Reading an antibody interface one mutation at a time: an Fv against a bacterial DUF86 protein

The target is a DUF86 domain-containing protein from bacteria, a small and largely helical protein whose family name marks a domain of unknown function. The sequence used here may be one domain of it.

Target sequence: MDKNIVYLRHILLATGKINEYVNRGGRKLFDKDTAIQDALIKQIEIIGEATRKISEEFKKDYPGVPWKKMVGMRDKLVHDYMGVDLEAVWKTAVEDIPELKKLIEKVLENLTPGT

The binder is an antibody Fv, a heavy-chain variable domain (VH) paired with a light-chain variable domain (VL). Residues are numbered sequentially along each chain.

Starting design, VH and VL: VH: DVQLQESGPSLVKPSQTLSLTCSVTGDTIKYAYISWIRKFPGNRLEYMGYVRRSGGTYYNPSLKSRISITRDTSKNQYYLDLNSVTTEDTATYYCANLALAYWGQGTLVTVSA VL: DIVLTQSPATLSVTPGNSVSLSCRASQSIGNYLHWYQQKSHESPRLLIKYASQSLSGIPSRFRGRGRGTRFRLSINSVETEDFGMYFCQQSTSFPLTFGGGTKLEIK

In silico complex, binder last:
Amino acid sequence: MDKNIVYLRHILLATGKINEYVNRGGRKLFDKDTAIQDALIKQIEIIGEATRKISEEFKKDYPGVPWKKMVGMRDKLVHDYMGVDLEAVWKTAVEDIPELKKLIEKVLENLTPGT
Amino acid sequence: DVQLQESGPSLVKPSQTLSLTCSVTGDTIKYAYISWIRKFPGNRLEYMGYVRRSGGTYYNPSLKSRISITRDTSKNQYYLDLNSVTTEDTATYYCANLALAYWGQGTLVTVSA
Amino acid sequence: DIVLTQSPATLSVTPGNSVSLSCRASQSIGNYLHWYQQKSHESPRLLIKYASQSLSGIPSRFRGRGRGTRFRLSINSVETEDFGMYFCQQSTSFPLTFGGGTKLEIK
């Protein structure tokens, strides 16, 4: 439980940073600013890495959370040969991440300390 | 808009096993754990234990090996078995989530010869 | 086990007056203290979580306060629908435990 909570908090922090970057200047700034592009990609990678470290037992407790999609988010964005799909990065950040943030908040809110 | 509902017999004889079912509908994130709580005559509440959707359990030491809490995730049903009951097990039995924010309506079980 | 002691056992009040209910923990529980209302033939209803946080839909006349070992639930201007049992519950350790309750009744 304690390790899983740490990784969930890492995921929540990353989703918050993604929302912050999206709101700095919207799509127009994202298209022009490679630092923001790199920041969003990095945060999506962090979500995937943290999700891999969450135990399978914990994931079975929360089947409504899209664990497999969370692990695979980076793979849809980066192609070894063609580089980064910036449209997919933006779409993930504005369409998927807000819903994910709500799900992770709900998981954390329903945990009770104790064991 | 009921999301938890207890069911089972209202009368059980001493030495038998009390068996109850909690049927769950709604948001599975809120019901990753299902707890059982009972209220005795005289308004004392006792936390009995929980089962995780993944199967792990916690049991109140006061109930020792008499209690078993299980689940069937394909039916979204959670089960309480309390064996070797006595009249002191007469109570209203509730299921709830772990945070105890969502409760079933409760079912009165009387243990009597 | 953490013992929660509620006092008084019974409070008689005329509607319109205000009351305060006490819960004392046998050891410090931080703010992990929650308040429930239970009316006859109903299940417990969570009113206040984490000592002072009201749930959505709870009338503002219900207010919780406290930290550590001493907690209170205040009900300003009691209404007839408020009569019933009130329980405190701790969530710092298992087993989760409840106070013995305070019965709020019409004077």

The site on the target combines two helical stretches with the loops that follow them. One stretch carries E57, K60 and D61 and runs into Y62 and P63. The other carries L103, K106, V107, E109 and N110 and runs into a tail, L111 to T115. The surface is therefore mixed: acidic at E57 and D61, basic at K106, and fairly neutral along the tail, where P113 stands out.

In the starting design, VH covered the helices. D27 paired with K106, R52 with E57 and D61, and I29 lay against Y62, K106 and V107. VL reached the tail through Y32 and F94. Every structure here is a computed model, and the binding effects, however plausible, are predictions that no experiment has tested.

The first step combined two mutations, VH L98Q in CDR-H3 and VL Y32F in CDR-L1. L98 had only light contact with the target's T112, while Y32 rested on P113. The double variant is predicted to bind about as strongly as the start, so the baseline stayed put. Q98 gained a side-chain hydrogen bond to the backbone of N110 and a backbone hydrogen bond to T112, and F32 kept its place on P113. The new polar contacts may simply have replaced others made with water, for no net gain.

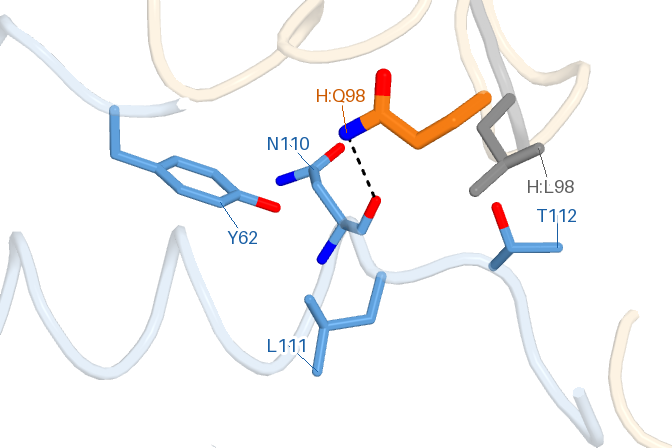
VH L98Q near the target's Y62, N110, L111 and T112, with the old side chain in gray, the new one in orange and the target in blue. Dashes in these pictures mark polar contacts in a single prediction; the text counts only contacts that most of the models share.

The next step was VL F94V, in CDR-L3. F94 sat against T115, near the end of the target chain. Relative to the baseline, F94V is predicted to leave complex formation with the target unaffected, and it was not carried forward. The smaller V94 had only slight contact with G114, which suggests that the aromatic contact at this edge contributed little.

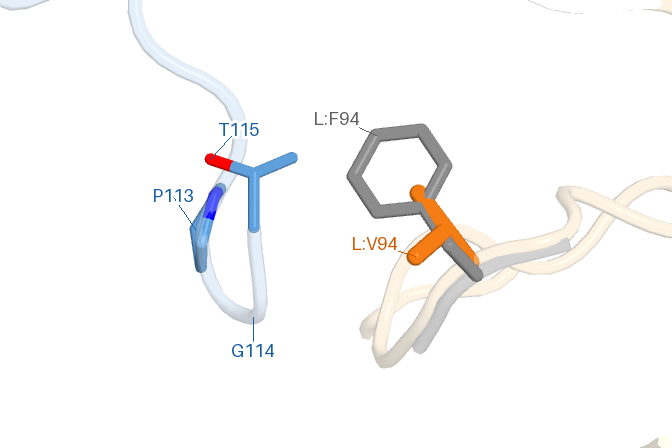
VL F94V beside the target's P113, G114 and T115.

Then came VH K30Y, in CDR-H1, where K30 had packed against N110. Binding with K30Y was predicted to improve, and this variant became the baseline. Y30 now lay on K106, and the neighboring I29 picked up contact with N110. A likely reason is charge: a lysine near the target's own lysine is poorly placed, while a tyrosine ring can lie along that side chain without repelling it.

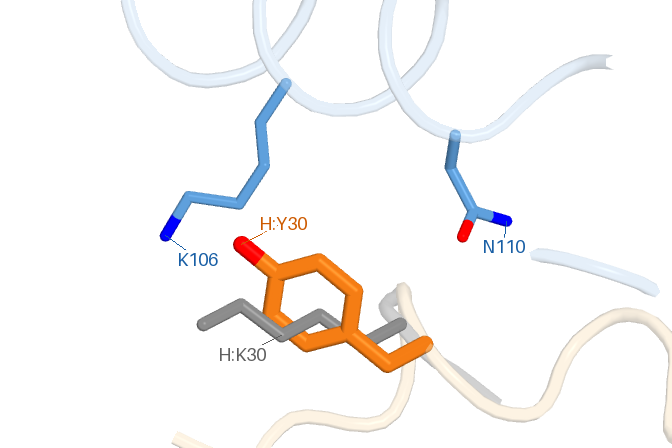
VH K30Y with the target's K106 and N110.

The following step paired VH I29P with VL F94Y. I29, in CDR-H1, was a central contact, touching Y62, L103, K106, V107 and N110 and making a backbone hydrogen bond to N110. F94 still sat on T115. The double variant is predicted to leave this binder much less able to bind the target, and the baseline held. The modelling gave no placement trustworthy enough to read new contacts from. Proline has no backbone NH and a different shape from isoleucine, so I29P could plausibly be disruptive, but the pair was not separated.

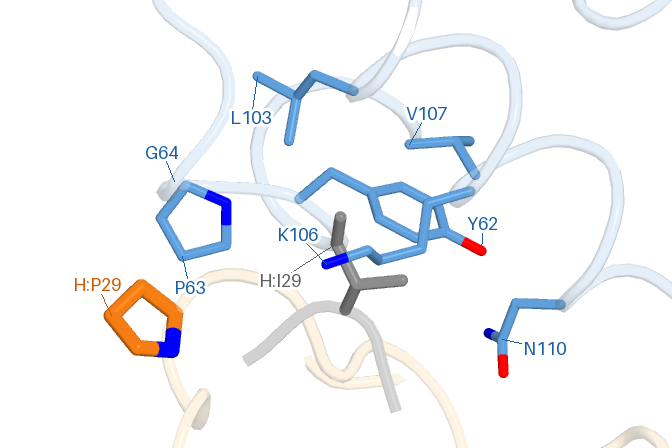
VH I29P laid onto the earlier design's pose, with the target's Y62, P63, G64, L103, K106, V107 and N110.

Next, VH Y30K returned position 30 to lysine, together with VL Y50L in CDR-L2. Y30 had been lying on K106, and Y50 was only grazing L111 and P113. This variant is predicted to bind less strongly, so neither mutation was kept. K30 went back to N110, I29 lost its contacts with L103 and N110, and L50 packed against P113. The loss fits the earlier gain from K30Y, again consistent with like charges sitting close together, though any share due to Y50L is unknown.

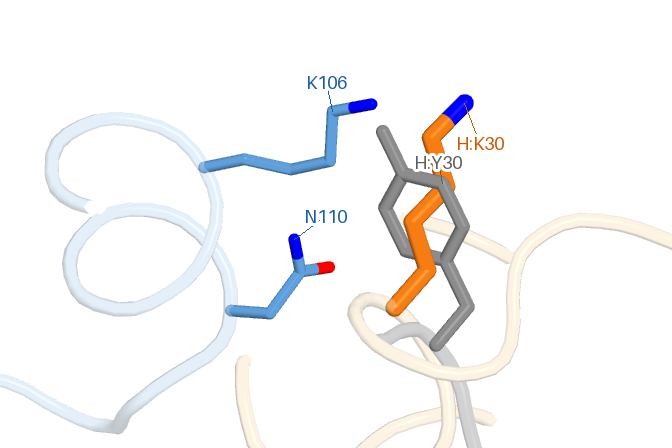
VH Y30K near the target's K106 and N110.

Two charged VH residues changed in the next step: D27Q in CDR-H1 and R52D in CDR-H2. D27 formed a salt bridge with K106, and R52 formed one with D61. Relative to the baseline, the pair is predicted to strongly disfavor complex formation with the target, and the baseline was unchanged. No reliable pose emerged. The likely trouble is electrostatic, since glutamine cannot pair with K106 as an acid does, and an aspartate at 52 would face the acidic D61.

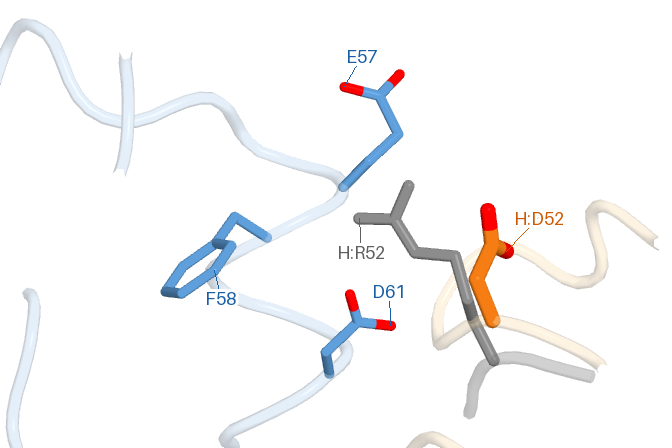
VH R52D laid onto the earlier design's pose, near the target's E57, F58 and D61.

D27 changed again in the following step, this time as D27V, alongside I29T. Both are in CDR-H1 of VH, with D27 still bridged to K106 and I29 still spread over Y62, L103, K106, V107 and N110. Binding with the two mutations was predicted to worsen sharply, and they were dropped. Here too the model settled on no dependable arrangement. Valine has no charge to offer K106, and threonine is smaller and more polar than isoleucine, so either change could have hurt.

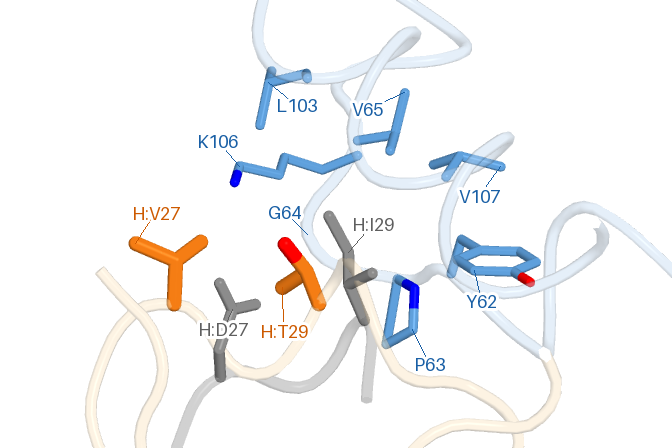
VH I29T and D27V around the target's Y62, P63, G64, V65, L103, K106 and V107.

Another VH pair followed, A32P in CDR-H1 and N97R in CDR-H3. A32 was tucked against D61 and Y62, and N97 made a hydrogen bond to N110. The double variant is predicted to leave this binder much less able to bind the target, so the baseline stood. There was no credible pose to inspect. Both replacements are larger than the originals, and crowding is a reasonable guess, but which one mattered more cannot be told.

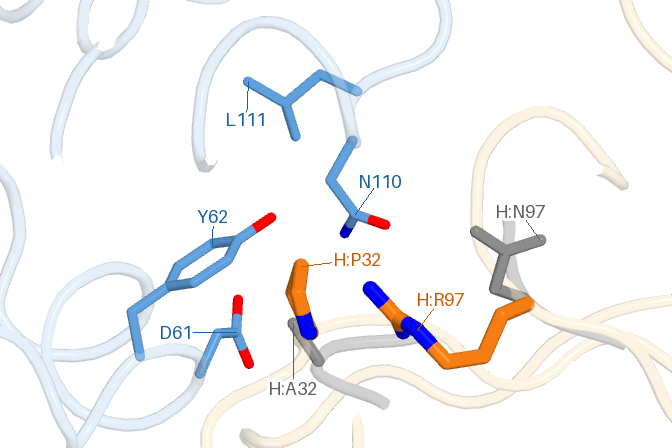
VH A32P and N97R laid onto the earlier design's pose, near the target's D61, Y62, N110 and L111.

The next step went to CDR-H2 of VH with R52E and R53Y. R52 held its salt bridge with D61, and R53 packed against D61 and P63. This variant is predicted to bind far less strongly, and the baseline was retained. The modelled complex was again too uncertain to yield contacts. Swapping arginine for glutamate puts a negative charge where the target is already negative, the same problem expected of R52D, while R53Y removes a second positive charge.

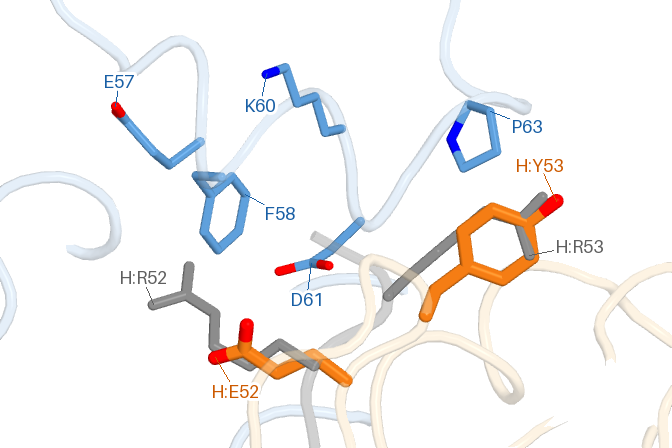
VH R53Y and R52E near the target's E57, F58, K60, D61 and P63.

Then VH S54Y, also in CDR-H2, was combined with VL T92S in CDR-L3. S54 touched E57 and gave D61 two hydrogen bonds, one of them from its backbone. T92 only skimmed G114. Relative to the baseline, the pair is predicted to disfavor complex formation with the target, and it was set aside. Y54 packed on K60 and P63 instead, and Y30 left K106 for a hydrogen bond to E109, while S92 stayed peripheral. The bulky tyrosine probably cost the close fit against D61, although T92S was not tested apart from it.

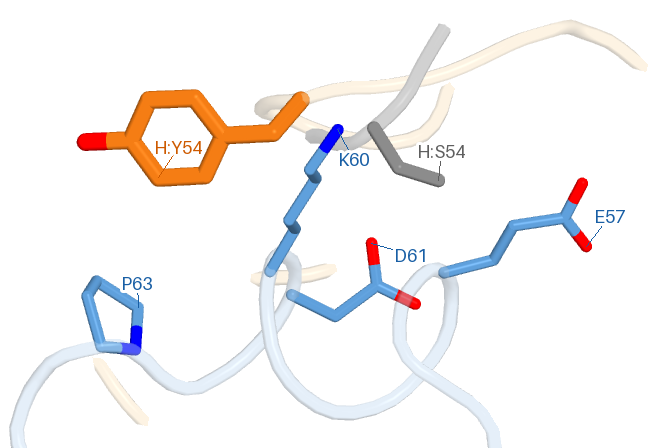
VH S54Y with the target's E57, K60, D61 and P63.

The following step brought in two acids: VH N97E in CDR-H3 and VL S91D in CDR-L3. N97 was hydrogen-bonded to N110, and S91 had slight contact with T112 and P113. Binding with this pair was predicted to worsen sharply, leaving the baseline as it was. No pose was firm enough to describe. Burying negative charge against a mostly neutral part of the target is a plausible cost, but the two mutations cannot be told apart.

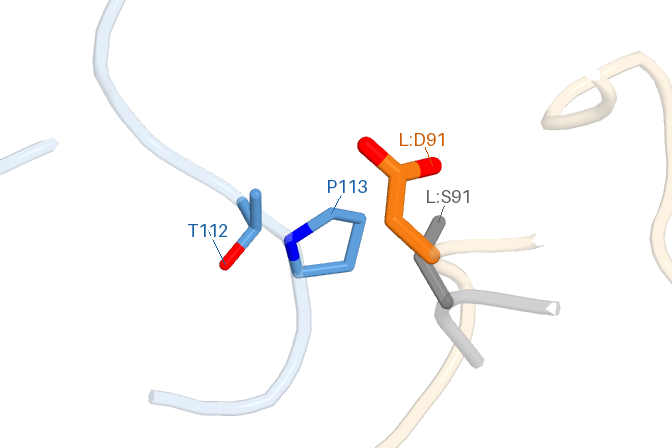
VL S91D near the target's T112 and P113.

Next came VH Y33K in CDR-H1 with VH L98A in CDR-H3. Y33 lightly touched D61, Y62 and L111, and L98 did much the same with N110, L111 and T112. The double variant is predicted to leave this binder better able to bind the target, and it became the new baseline. K33 formed a hydrogen bond to T112. A98 packed on N110 and L111 and made a backbone hydrogen bond to T112, and its neighbor A99 formed a backbone-to-backbone hydrogen bond with N110. The smaller alanine may have let the loop come closer, though the two contributions remain joined.

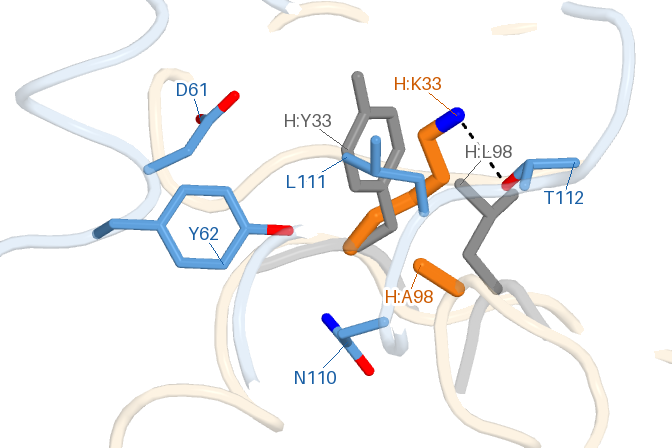
VH L98A and Y33K with the target's D61, Y62, N110, L111 and T112.

VL Y50R was then tried alone, in CDR-L2, where Y50 now packed on P113. This variant is predicted to bind far less strongly, so Y50 stayed. R50 found no lasting contact with the target, and the hydrogen bonds from K33 to T112 and from A99 to N110 disappeared, even though Y32 moved onto P113. An aromatic ring suits a proline surface, whereas arginine brings a charge with no evident partner there.

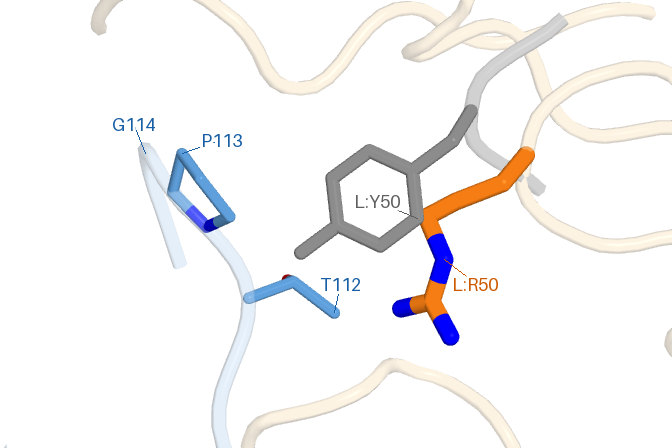
VL Y50R beside the target's T112, P113 and G114.

The next step paired VH Y30H with VL Y32F, both in first CDR loops. In this baseline, Y30 just brushed N110 and Y32 packed on G114. Relative to the baseline, the pair is predicted to disfavor complex formation with the target, and it was not adopted. H30 brushed N110 as before and F32 shifted to P113, but the hydrogen bonds to T112 from K33 and from the backbone of A98 were lost. Those losses fit the weaker prediction without showing which mutation caused them.

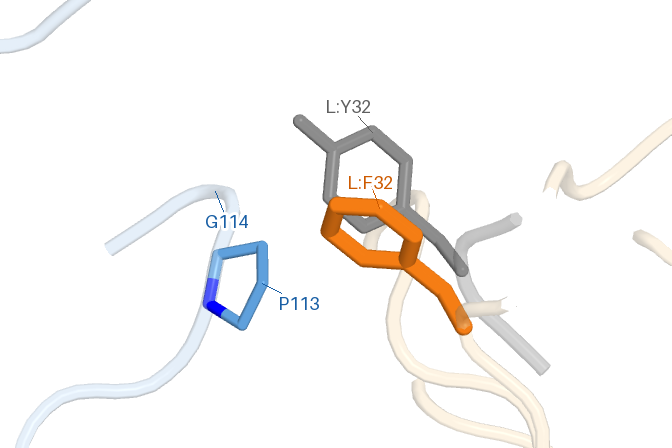
VL Y32F with the target's P113 and G114.

The following step changed two residues that did not touch the target at all, VH Y31G in CDR-H1 and VL I29V in CDR-L1. Binding with the pair was predicted to improve, and it became the baseline. Neither new residue touched the target either. Elsewhere, the R53 side chain gained a hydrogen bond to the backbone of D61, and Y32 added P113 to its contacts. Any effect must be indirect, and the contacts do not explain how it arose.

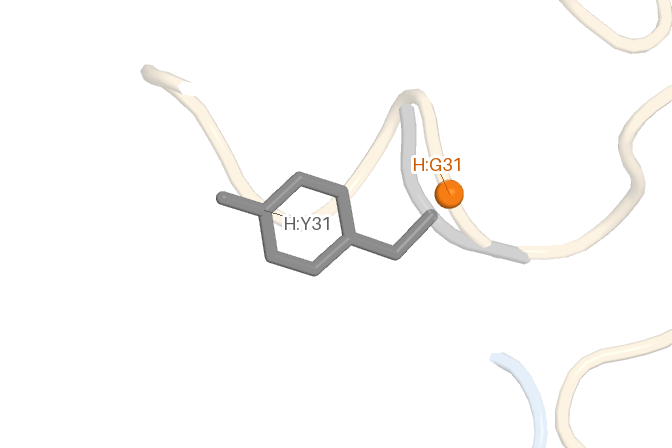
VH Y31G, with no target residue close enough to be drawn.

VL Y32F was then tested by itself, with Y32 packed on P113 and G114. The variant is predicted to leave this binder just as able to bind the target, so the baseline did not change. F32 kept both contacts, suggesting that the ring matters here and the hydroxyl does not. It also makes Y30H the likelier source of the earlier loss with Y32F, with the caution that the background had since changed.

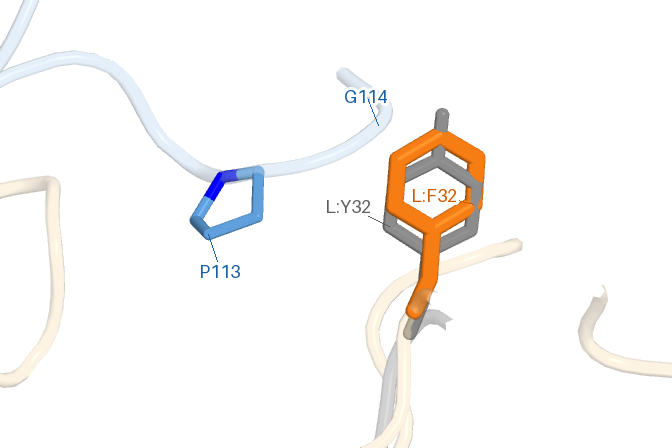
VL Y32F against the target's P113 and G114.

The overall best was therefore the design with VH K30Y, Y31G, Y33K and L98A and VL I29V, predicted to bind far better than the start.

Final design, VH and VL: VH: DVQLQESGPSLVKPSQTLSLTCSVTGDTIYGAKISWIRKFPGNRLEYMGYVRRSGGTYYNPSLKSRISITRDTSKNQYYLDLNSVTTEDTATYYCANAALAYWGQGTLVTVSA VL: DIVLTQSPATLSVTPGNSVSLSCRASQSVGNYLHWYQQKSHESPRLLIKYASQSLSGIPSRFRGRGRGTRFRLSINSVETEDFGMYFCQQSTSFPLTFGGGTKLEIK

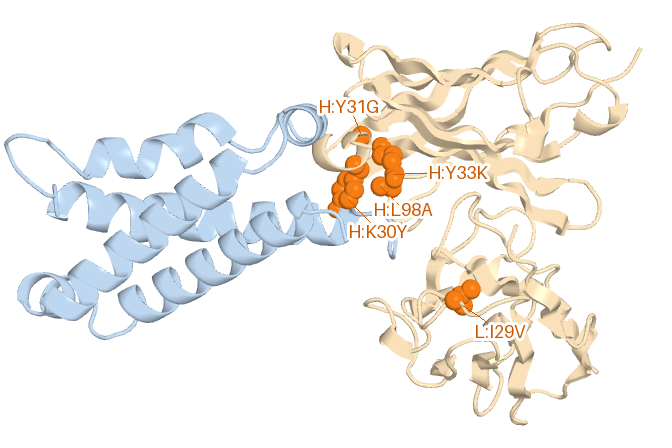
The whole final complex, with the target in pale blue, the binder in pale orange and the side chains that differ from the start as orange spheres.

What does this target want from a binder? The predictions favor matching its charges. An acid at VH 27 suits K106, and arginine at VH 52 suits D61; each replacement there came in a pair that was predicted to fare much worse. VH 29 appears to want a greasy isoleucine, with the same caveat about pairs. VH 30 favors tyrosine over lysine, and probably over histidine.

Near D61, VH 54 seems best kept small, and A32 and R53 are safest left alone. In CDR-H3, N97 looks worth keeping, since both charged replacements came in failing pairs, while a small alanine at 98 worked together with lysine at 33. On the light chain, P113 favors aromatic neighbors: tyrosine at 50, where arginine alone was strongly disfavored, and either tyrosine or phenylalanine at 32. F94 can shrink to valine with little predicted change. The things to avoid are acids facing D61, lysine beside K106, and charge without a partner near the tail.